Scientist: How does a binder grip a site where hydrophobic side chains lie among charges of both signs, beside a strand whose backbone offers hydrogen bonds? That is the problem this plasmid stabilization system protein from Phaeobacter poses for a nanobody.

The target sequence is: MAYIRKETQKCLRVDYRITPVAVEDAIHAYLDEDELARLIATLVRDPTVGRKTDEDYHHVAGDLTLRYRIHQASPDLMMVYVLRIHRRQPAPRFGGRMAQGARVVRDLALDVVKSRIAALLKEGN

The starting nanobody is: EVQLVESGGGLVKPGGSLRLSCAASGRTSSIFYMAWFRQAPGKEREFVSAIYRSGNTEYADSVKGRFTISRDNAKNSLYLQMNSLRAEDTAVYYCAAATMFSGSFLEEFFDYWGQGTLVTVSS

Structure prediction before any mutation:
Amino acid sequence: MAYIRKETQKCLRVDYRITPVAVEDAIHAYLDEDELARLIATLVRDPTVGRKTDEDYHHVAGDLTLRYRIHQASPDLMMVYVLRIHRRQPAPRFGGRMAQGARVVRDLALDVVKSRIAALLKEGN
Amino acid sequence: EVQLVESGGGLVKPGGSLRLSCAASGRTSSIFYMAWFRQAPGKEREFVSAIYRSGNTEYADSVKGRFTISRDNAKNSLYLQMNSLRAEDTAVYYCAAATMFSGSFLEEFFDYWGQGTLVTVSS
Repeated sequence: MAYIRKETQKCLRVDYRITPVAVEDAIHAYLDEDELARLIATLVRDPTVGRKTDEDYHHVAGDLTLRYRIHQASPDLMMVYVLRIHRRQPAPRFGGRMAQGARVVRDLALDVVKSRIAALLKEGN
Repeated sequence: EVQLVESGGGLVKPGGSLRLSCAASGRTSSIFYMAWFRQAPGKEREFVSAIYRSGNTEYADSVKGRFTISRDNAKNSLYLQMNSLRAEDTAVYYCAAATMFSGSFLEEFFDYWGQGTLVTVSS
């Protein structure tokens, strides 16, 4: 789905893509669908929110860093490519064993992530 | 690389049913979702349905309730069950596969395409 940022970049739509490596990164960083959706929505609202180093941007959110790239796909479409997701200080997970916690290593429901991103962008947050 | 081969197209009367198949081969483990697109004569190619690795599905409004996308992971095959067919469903149907998760189902976001299979719905 193409999203239009109103009034700050007229006639510019922003869409996103997430690499397979970044999806695996998100899983291994124990992100759930809501957390991933919030991170992506932030990048879609303002692709320049991160700090640029070379060709990539880095957005820090708490102990997470998202590495991404911006690409102007057409005069009216900007793409955000999420390349990597890193949790800066992972701790051993002994007290919240994976079988009991909501943040155990599990696959992400990507259709839910997409739905959540769309809802967040509609809210304007 | 991934190769996609569609089959199952043909001539069917309005109200009839048809099942399309798409056989995928090659490096299929990299596929995030597969989709059906269609192109009617004189029109642009349009999204029909998609299925994610999770098994969850999406449909264009024009086919909801009539078409069902499914897959068989053991056979690396994608299916489109088309029921209650109408003349406006006449088109070449294409199987497509994407290797990245994207915010929309634009045809340029799909990396691999089949050759297409013709479905004709007519009296």

Colleague: Every structure and binding effect here is a computed prediction, with no experimental measurement behind it. Numbering runs sequentially along each chain, without an antibody scheme.

The binder's CDR3 pairs with that strand, backbone to backbone: Phe101 with target Ile18, and Gly103 with target Tyr16. CDR1 and CDR2 meet the neighboring helices. Each trial alters the incumbent, meaning the best nanobody so far, and is judged against it.

Scientist: What happens with proline in place of Met100 and tryptophan in place of Gly103?

Colleague: Computed binding goes down sharply. Met100 rests against target Arg17, Thr19 and Tyr81, while Gly103 pairs with the strand. The variant has no reliable bound structure. Proline could distort the loop and tryptophan could crowd it, but their effects cannot be separated.

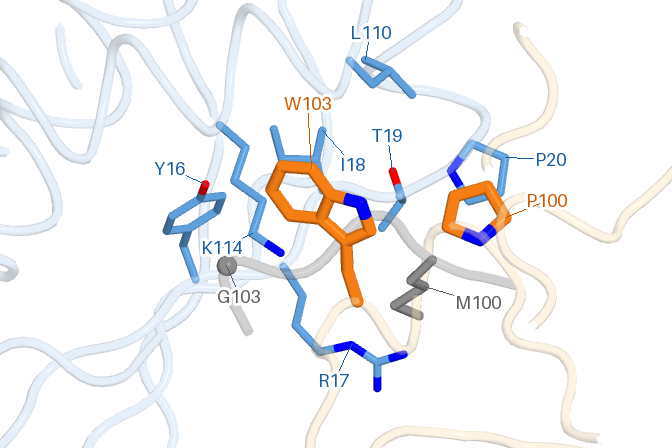
Tryptophan in place of Gly103 and proline in place of Met100, overlaid on the earlier pose near target Tyr16 and Arg17, with old side chains gray, new ones orange and target residues blue. These views use one predicted model apiece and draw its polar contacts as dashes; the discussion ignores those that don't recur across predictions.

Scientist: And alanine in place of Gly103, with threonine in place of Ser104?

Colleague: The pair is predicted to be very damaging. In the incumbent, Ser104 hydrogen-bonds to target Asp15, next to the backbone pairing. The variant's placement is uncertain, so I can only infer that this stretch has little room for extra methyl groups.

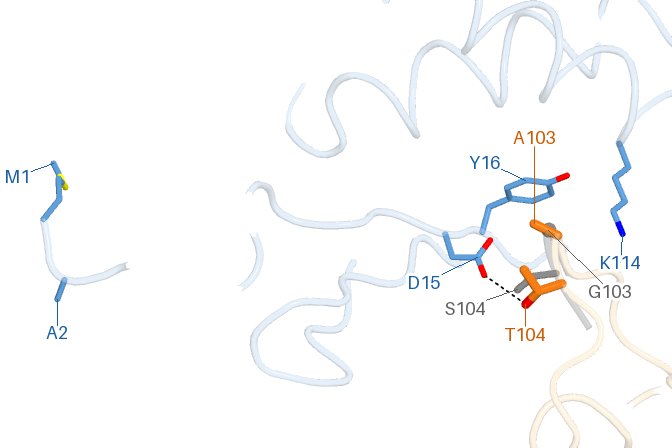
Alanine in place of Gly103 and threonine in place of Ser104, near target Asp15 and Tyr16.

Scientist: Farther along CDR3, what about aspartate in place of Phe109?

Colleague: Predicted affinity is lower. The ring lies against target Arg17 and Met79. Aspartate forms a salt bridge with that arginine but sits near target Asp15, and binder Ser102 loses its hydrogen bond to Arg17. Repulsion between the acids may outweigh the new attraction.

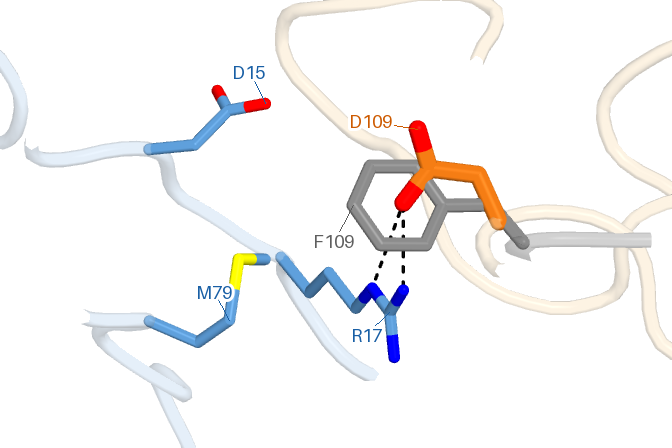
Aspartate in place of Phe109, with target Asp15, Arg17 and Met79.

Scientist: How about tryptophan in place of Phe32, plus glutamate in place of Phe109?

Colleague: Together they are predicted to weaken binding greatly. Phe32, in CDR1, touches target Pro20, Val23 and Leu110. Added bulk there or another acid near target Asp15 could be responsible, but no trustworthy structure emerges to tell us.

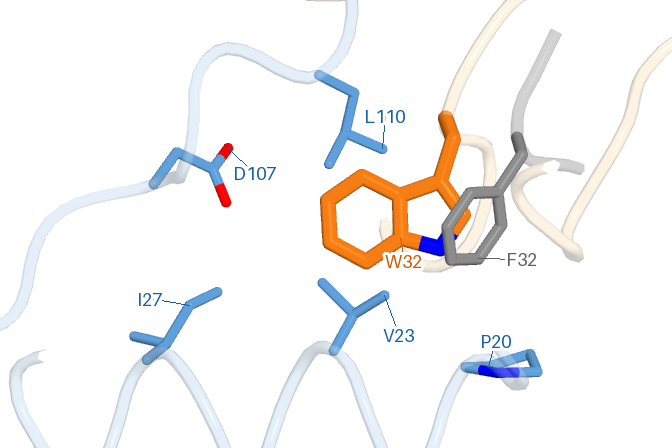
Tryptophan in place of Phe32, near target Pro20, Val23 and Leu110.

Scientist: In CDR2, what does phenylalanine in place of Tyr52 do?

Colleague: It is predicted to be neutral, so tyrosine stays. Tyrosine leans on target Leu110 and Asp111, whereas phenylalanine keeps only the aspartate contact. The hydroxyl seems to contribute little here.

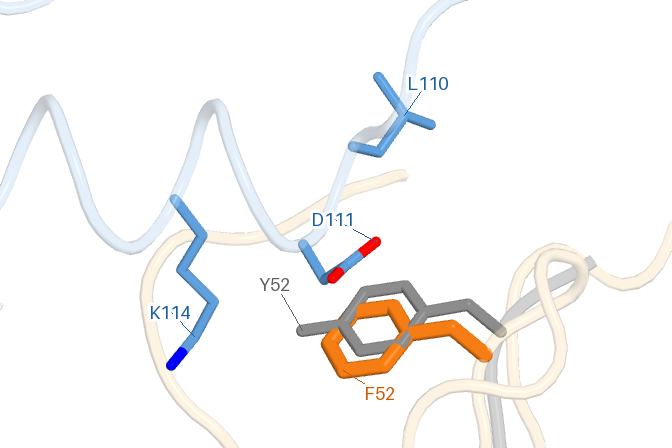
Phenylalanine in place of Tyr52, with target Leu110, Asp111 and Lys114.

Scientist: And valine in place of Phe105?

Colleague: Predicted affinity is far lower. This CDR3 ring only grazes target Lys114, and the variant cannot be placed reliably, so contacts do not explain the loss. Perhaps the ring supports the loop's shape in a way a short, branched side chain cannot.

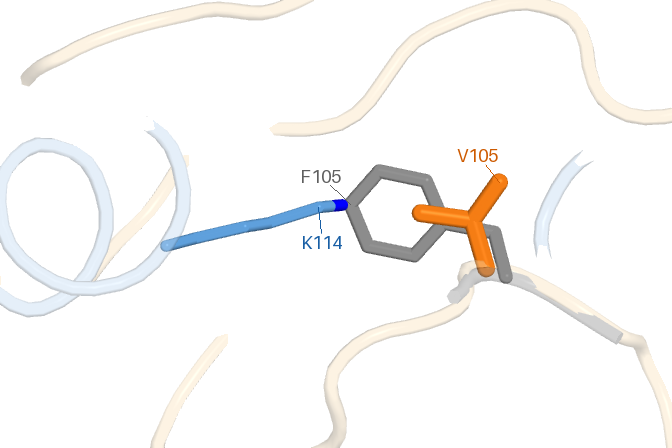
Valine in place of Phe105, beside target Lys114.

Scientist: What comes of aspartate in place of both Asn56 and Ser102?

Colleague: That is predicted to be strongly deleterious. Asn56, in CDR2, hydrogen-bonds to target Asp111, and Ser102 to target Arg17. The new contacts are uncertain. An acid facing Asp111 would plausibly be repelled, though this trial isolates neither change.

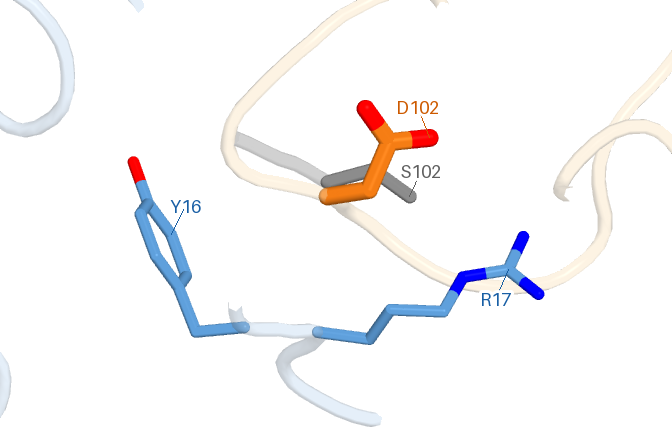
Aspartate in place of Ser102, near target Tyr16 and Arg17.

Scientist: What about tyrosine in place of Phe109?

Colleague: Computed binding hardly moves, and the incumbent stands. Tyrosine preserves the contacts with target Arg17 and Met79 and adds a hydrogen bond to target Asp15. That bond may merely repay the cost of taking both groups out of water.

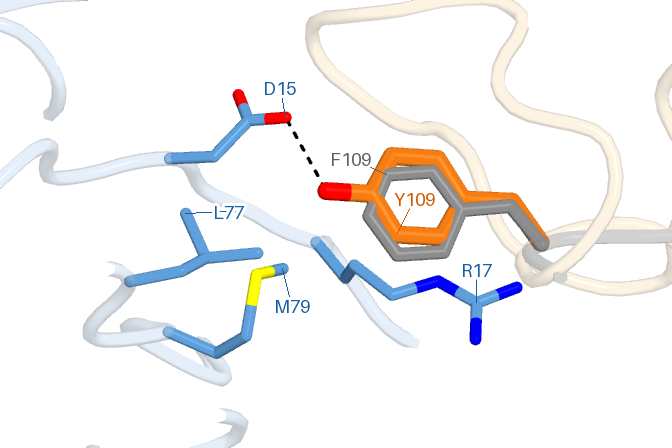
Tyrosine in place of Phe109, with target Asp15, Arg17 and Met79.

Scientist: And proline in place of Ser104?

Colleague: Computed binding goes down steeply, with no dependable complex to inspect. Proline has no hydroxyl to offer target Asp15, and it constrains the backbone right beside the strand pairing. Either could matter.

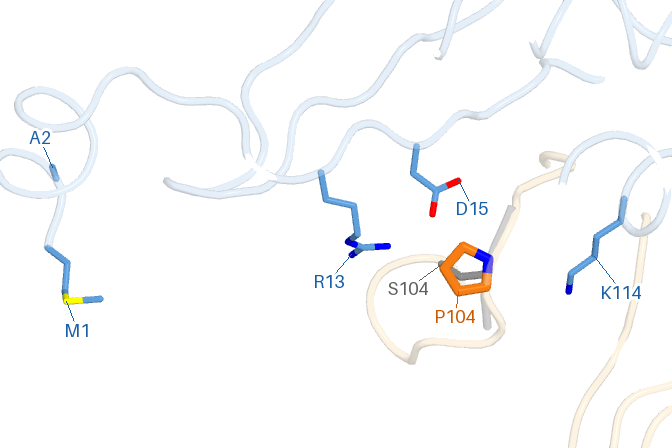
Proline in place of Ser104, near target Arg13, Asp15 and Lys114.

Scientist: What about asparagine in place of both Ser54 and Phe109?

Colleague: This is predicted to be beneficial, and both changes enter the incumbent. In CDR2, Ser54 scarcely reaches target Asp111, whereas Asn54 hydrogen-bonds to it. Asn109 gives up the ring's packing and hydrogen-bonds to target Arg17. Hydrogen bonds involving backbone also appear between binder Gly103 and target Asp15, and between binder Glu108 and Arg17, although Ser102 loses its bond. Neutral amides may suit these charged partners by bonding without repulsion, but neither change can take the credit alone.

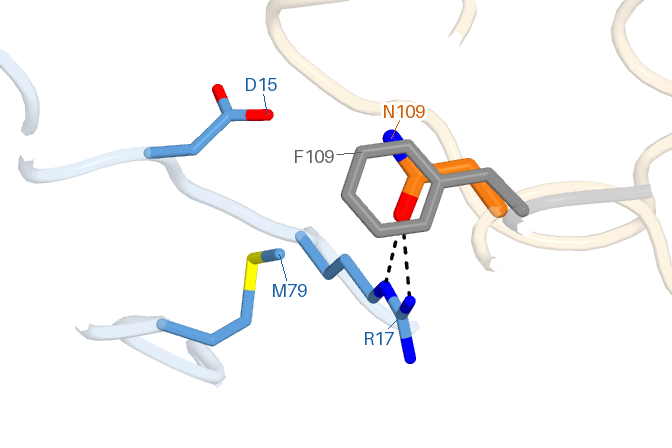
Asparagine in place of Phe109, with target Asp15, Arg17 and Met79.

Scientist: From there, what does tyrosine in place of Glu58 do?

Colleague: It is predicted to weaken binding. The CDR2 salt bridge to target Lys114 gives way to a glancing touch on target Asp111. Binder Asp111 gains a salt bridge to target Arg17, but Glu108 and Asn109 lose their bonds to it. The lost charge pair is a likely cause, though the wider rearrangement may contribute.

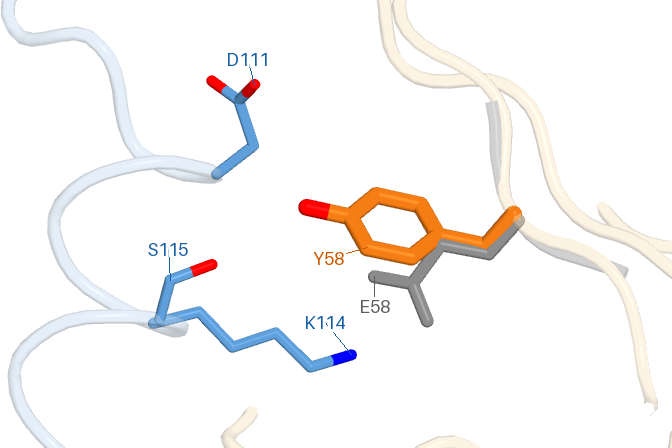
Tyrosine in place of Glu58, near target Asp111 and Lys114.

Scientist: And glutamate in place of Gly103?

Colleague: Predicted affinity is much lower. Glycine bonds with target Asp15 and Tyr16, and the variant finds no convincing fit. Every replacement tried here adds a side chain, which suggests a need for glycine's size or flexibility, though only this trial isolates the position. Charge repulsion could add to the harm.

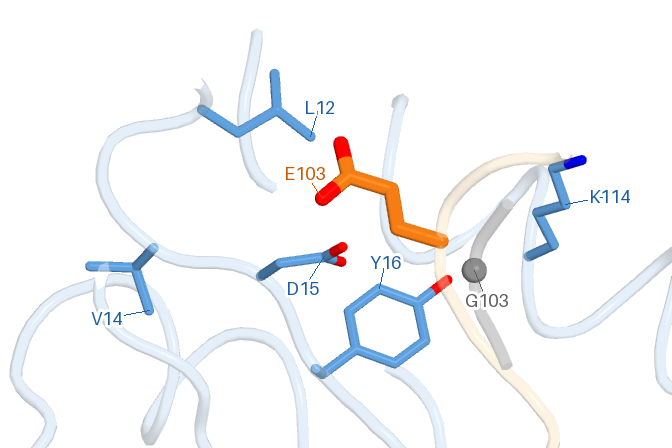
Glutamate in place of Gly103, near target Asp15 and Tyr16.

Scientist: How does tyrosine in place of Phe105 fare?

Colleague: It is predicted to be tolerated, without a gain, and is not kept. Tyrosine settles against target Lys114 and hydrogen-bonds to it, while binder Tyr52 loses the bond it makes to that lysine in the incumbent. Set beside valine, this suggests the aromatic ring is what matters.

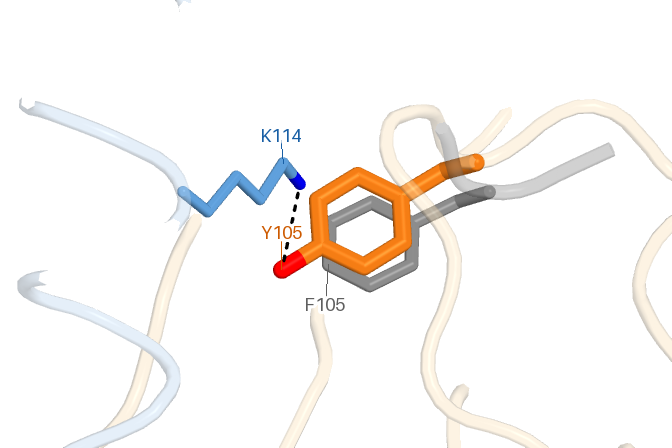
Tyrosine in place of Phe105, beside target Lys114.

Scientist: Early in CDR3, what about leucine in place of Thr99?

Colleague: Predicted affinity is about the same, so the incumbent holds. Both residues make only marginal contact with target Pro20. Elsewhere, hydrogen bonds are gained and lost, apparently balancing out.

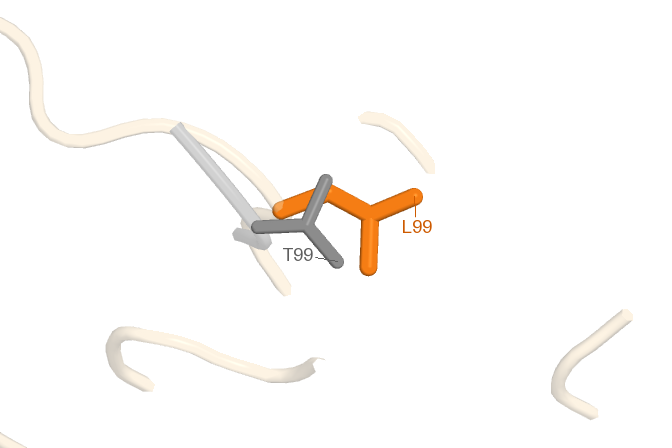
Leucine in place of Thr99, with no target residue close enough to be drawn.

Scientist: And tryptophan in place of Arg53?

Colleague: Computed binding goes down. This CDR2 arginine forms a salt bridge with Asp107 in a target loop, whereas tryptophan just brushes that residue and its neighbor Leu108. Binder Phe101 also loses contact with target Val113. Bulk seems a poor substitute for complementary charge.

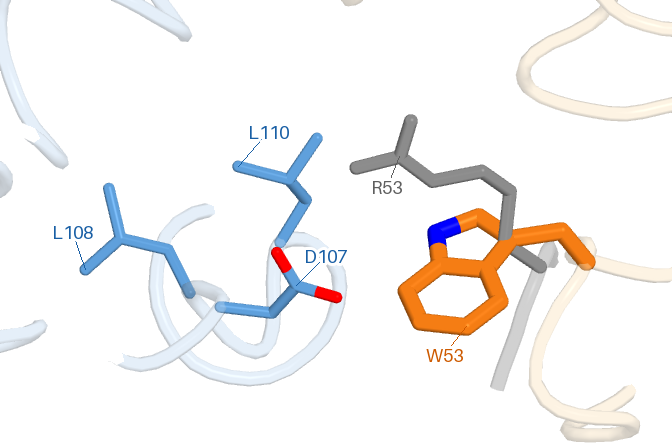
Tryptophan in place of Arg53, near target Asp107 and Leu108.

Scientist: What follows from phenylalanine in place of Ser102?

Colleague: The change is predicted to be deleterious. Serine now sits loosely by target Tyr16, Arg17 and Lys114. The ring presses on Arg17, but binder Gly103 loses its bond to target Asp15, and Tyr52 its bond to Lys114. A large group may nudge the loop out of position.

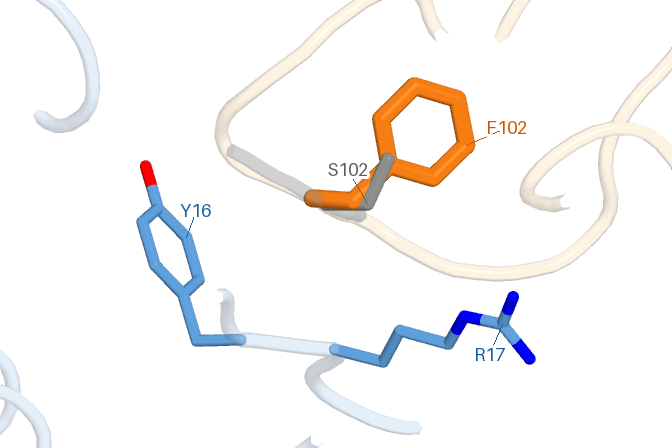
Phenylalanine in place of Ser102, near target Tyr16 and Arg17.

Scientist: What about proline in place of Phe32?

Colleague: It is predicted to strengthen binding and joins the incumbent. The ring's packing against target Pro20, Val23 and Leu110 shrinks to a faint touch on Leu110, and binder Tyr52 loses its bond to target Lys114. However, binder Ser30 now meets target Pro20, and Met100 reaches target Ile18. Proline may let the loops seat more closely.

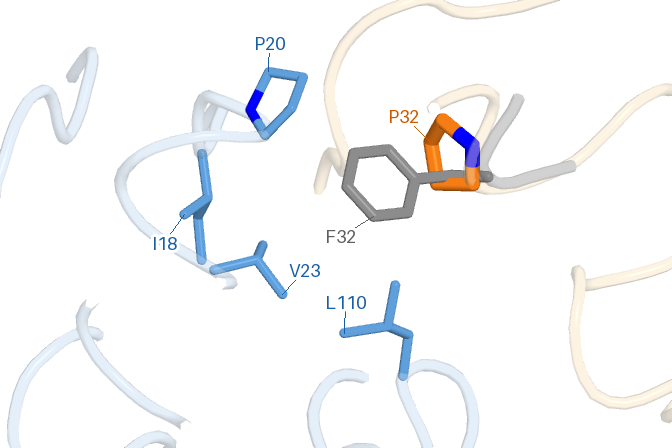
Proline in place of Phe32, with target Ile18, Pro20, Val23 and Leu110.

Scientist: And valine in place of Thr99?

Colleague: Computed binding goes up, and valine is kept. Threonine only skims target Pro20, while valine nestles against it. Exchanging a hydroxyl for a methyl plausibly suits that nonpolar ring. Leucine brings no such gain, so shape may count too, although its trial precedes the Pro32 change.

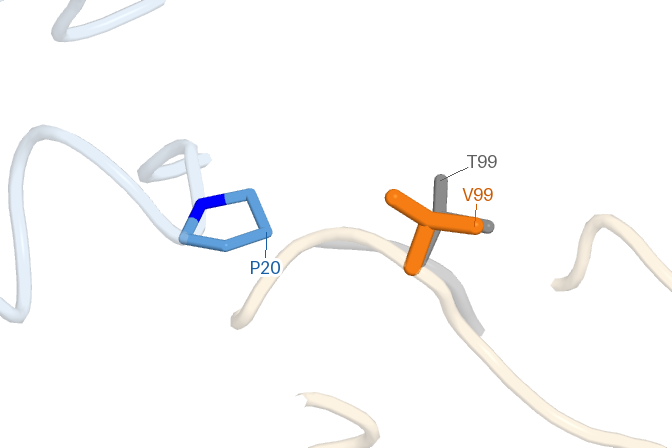
Valine in place of Thr99, beside target Pro20.

Scientist: Which design is best overall?

Colleague: The one carrying Pro32, Asn54, Val99 and Asn109. Its predicted affinity is far higher than the starting nanobody's, and its interface is modelled with confidence.

Its sequence is: EVQLVESGGGLVKPGGSLRLSCAASGRTSSIPYMAWFRQAPGKEREFVSAIYRNGNTEYADSVKGRFTISRDNAKNSLYLQMNSLRAEDTAVYYCAAAVMFSGSFLEENFDYWGQGTLVTVSS

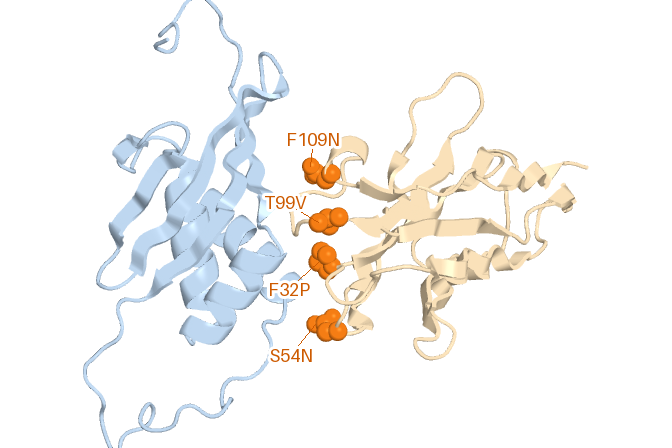
The final complex, with the target pale blue, the binder pale orange and side chains that differ from the start as orange spheres.

Scientist: So what does this target want from a binder?

Colleague: The predictions favor a CDR3 that pairs with the target strand through Phe101 and Gly103, with the Phe101 ring set among target Tyr16, Ile18, Leu110, Val113 and Lys114. Around that core they favor nonpolar Val99 and Met100, small serines at 102 and 104, and an aromatic ring at 105. In CDR1, compact Pro32 is preferred, with Ser30 against target Pro20.

The charged residues call for matched partners: binder Arg53 for target Asp107, and Glu58 for target Lys114. Neutral amides serve at 54 and 56 for target Asp111, beside a ring at 52, and at 109 for target Arg17.

The predictions argue against acids near target Asp15, any side chain at binder position 103, bulk at 102, proline at 104, and trading either CDR2 salt bridge for an aromatic ring.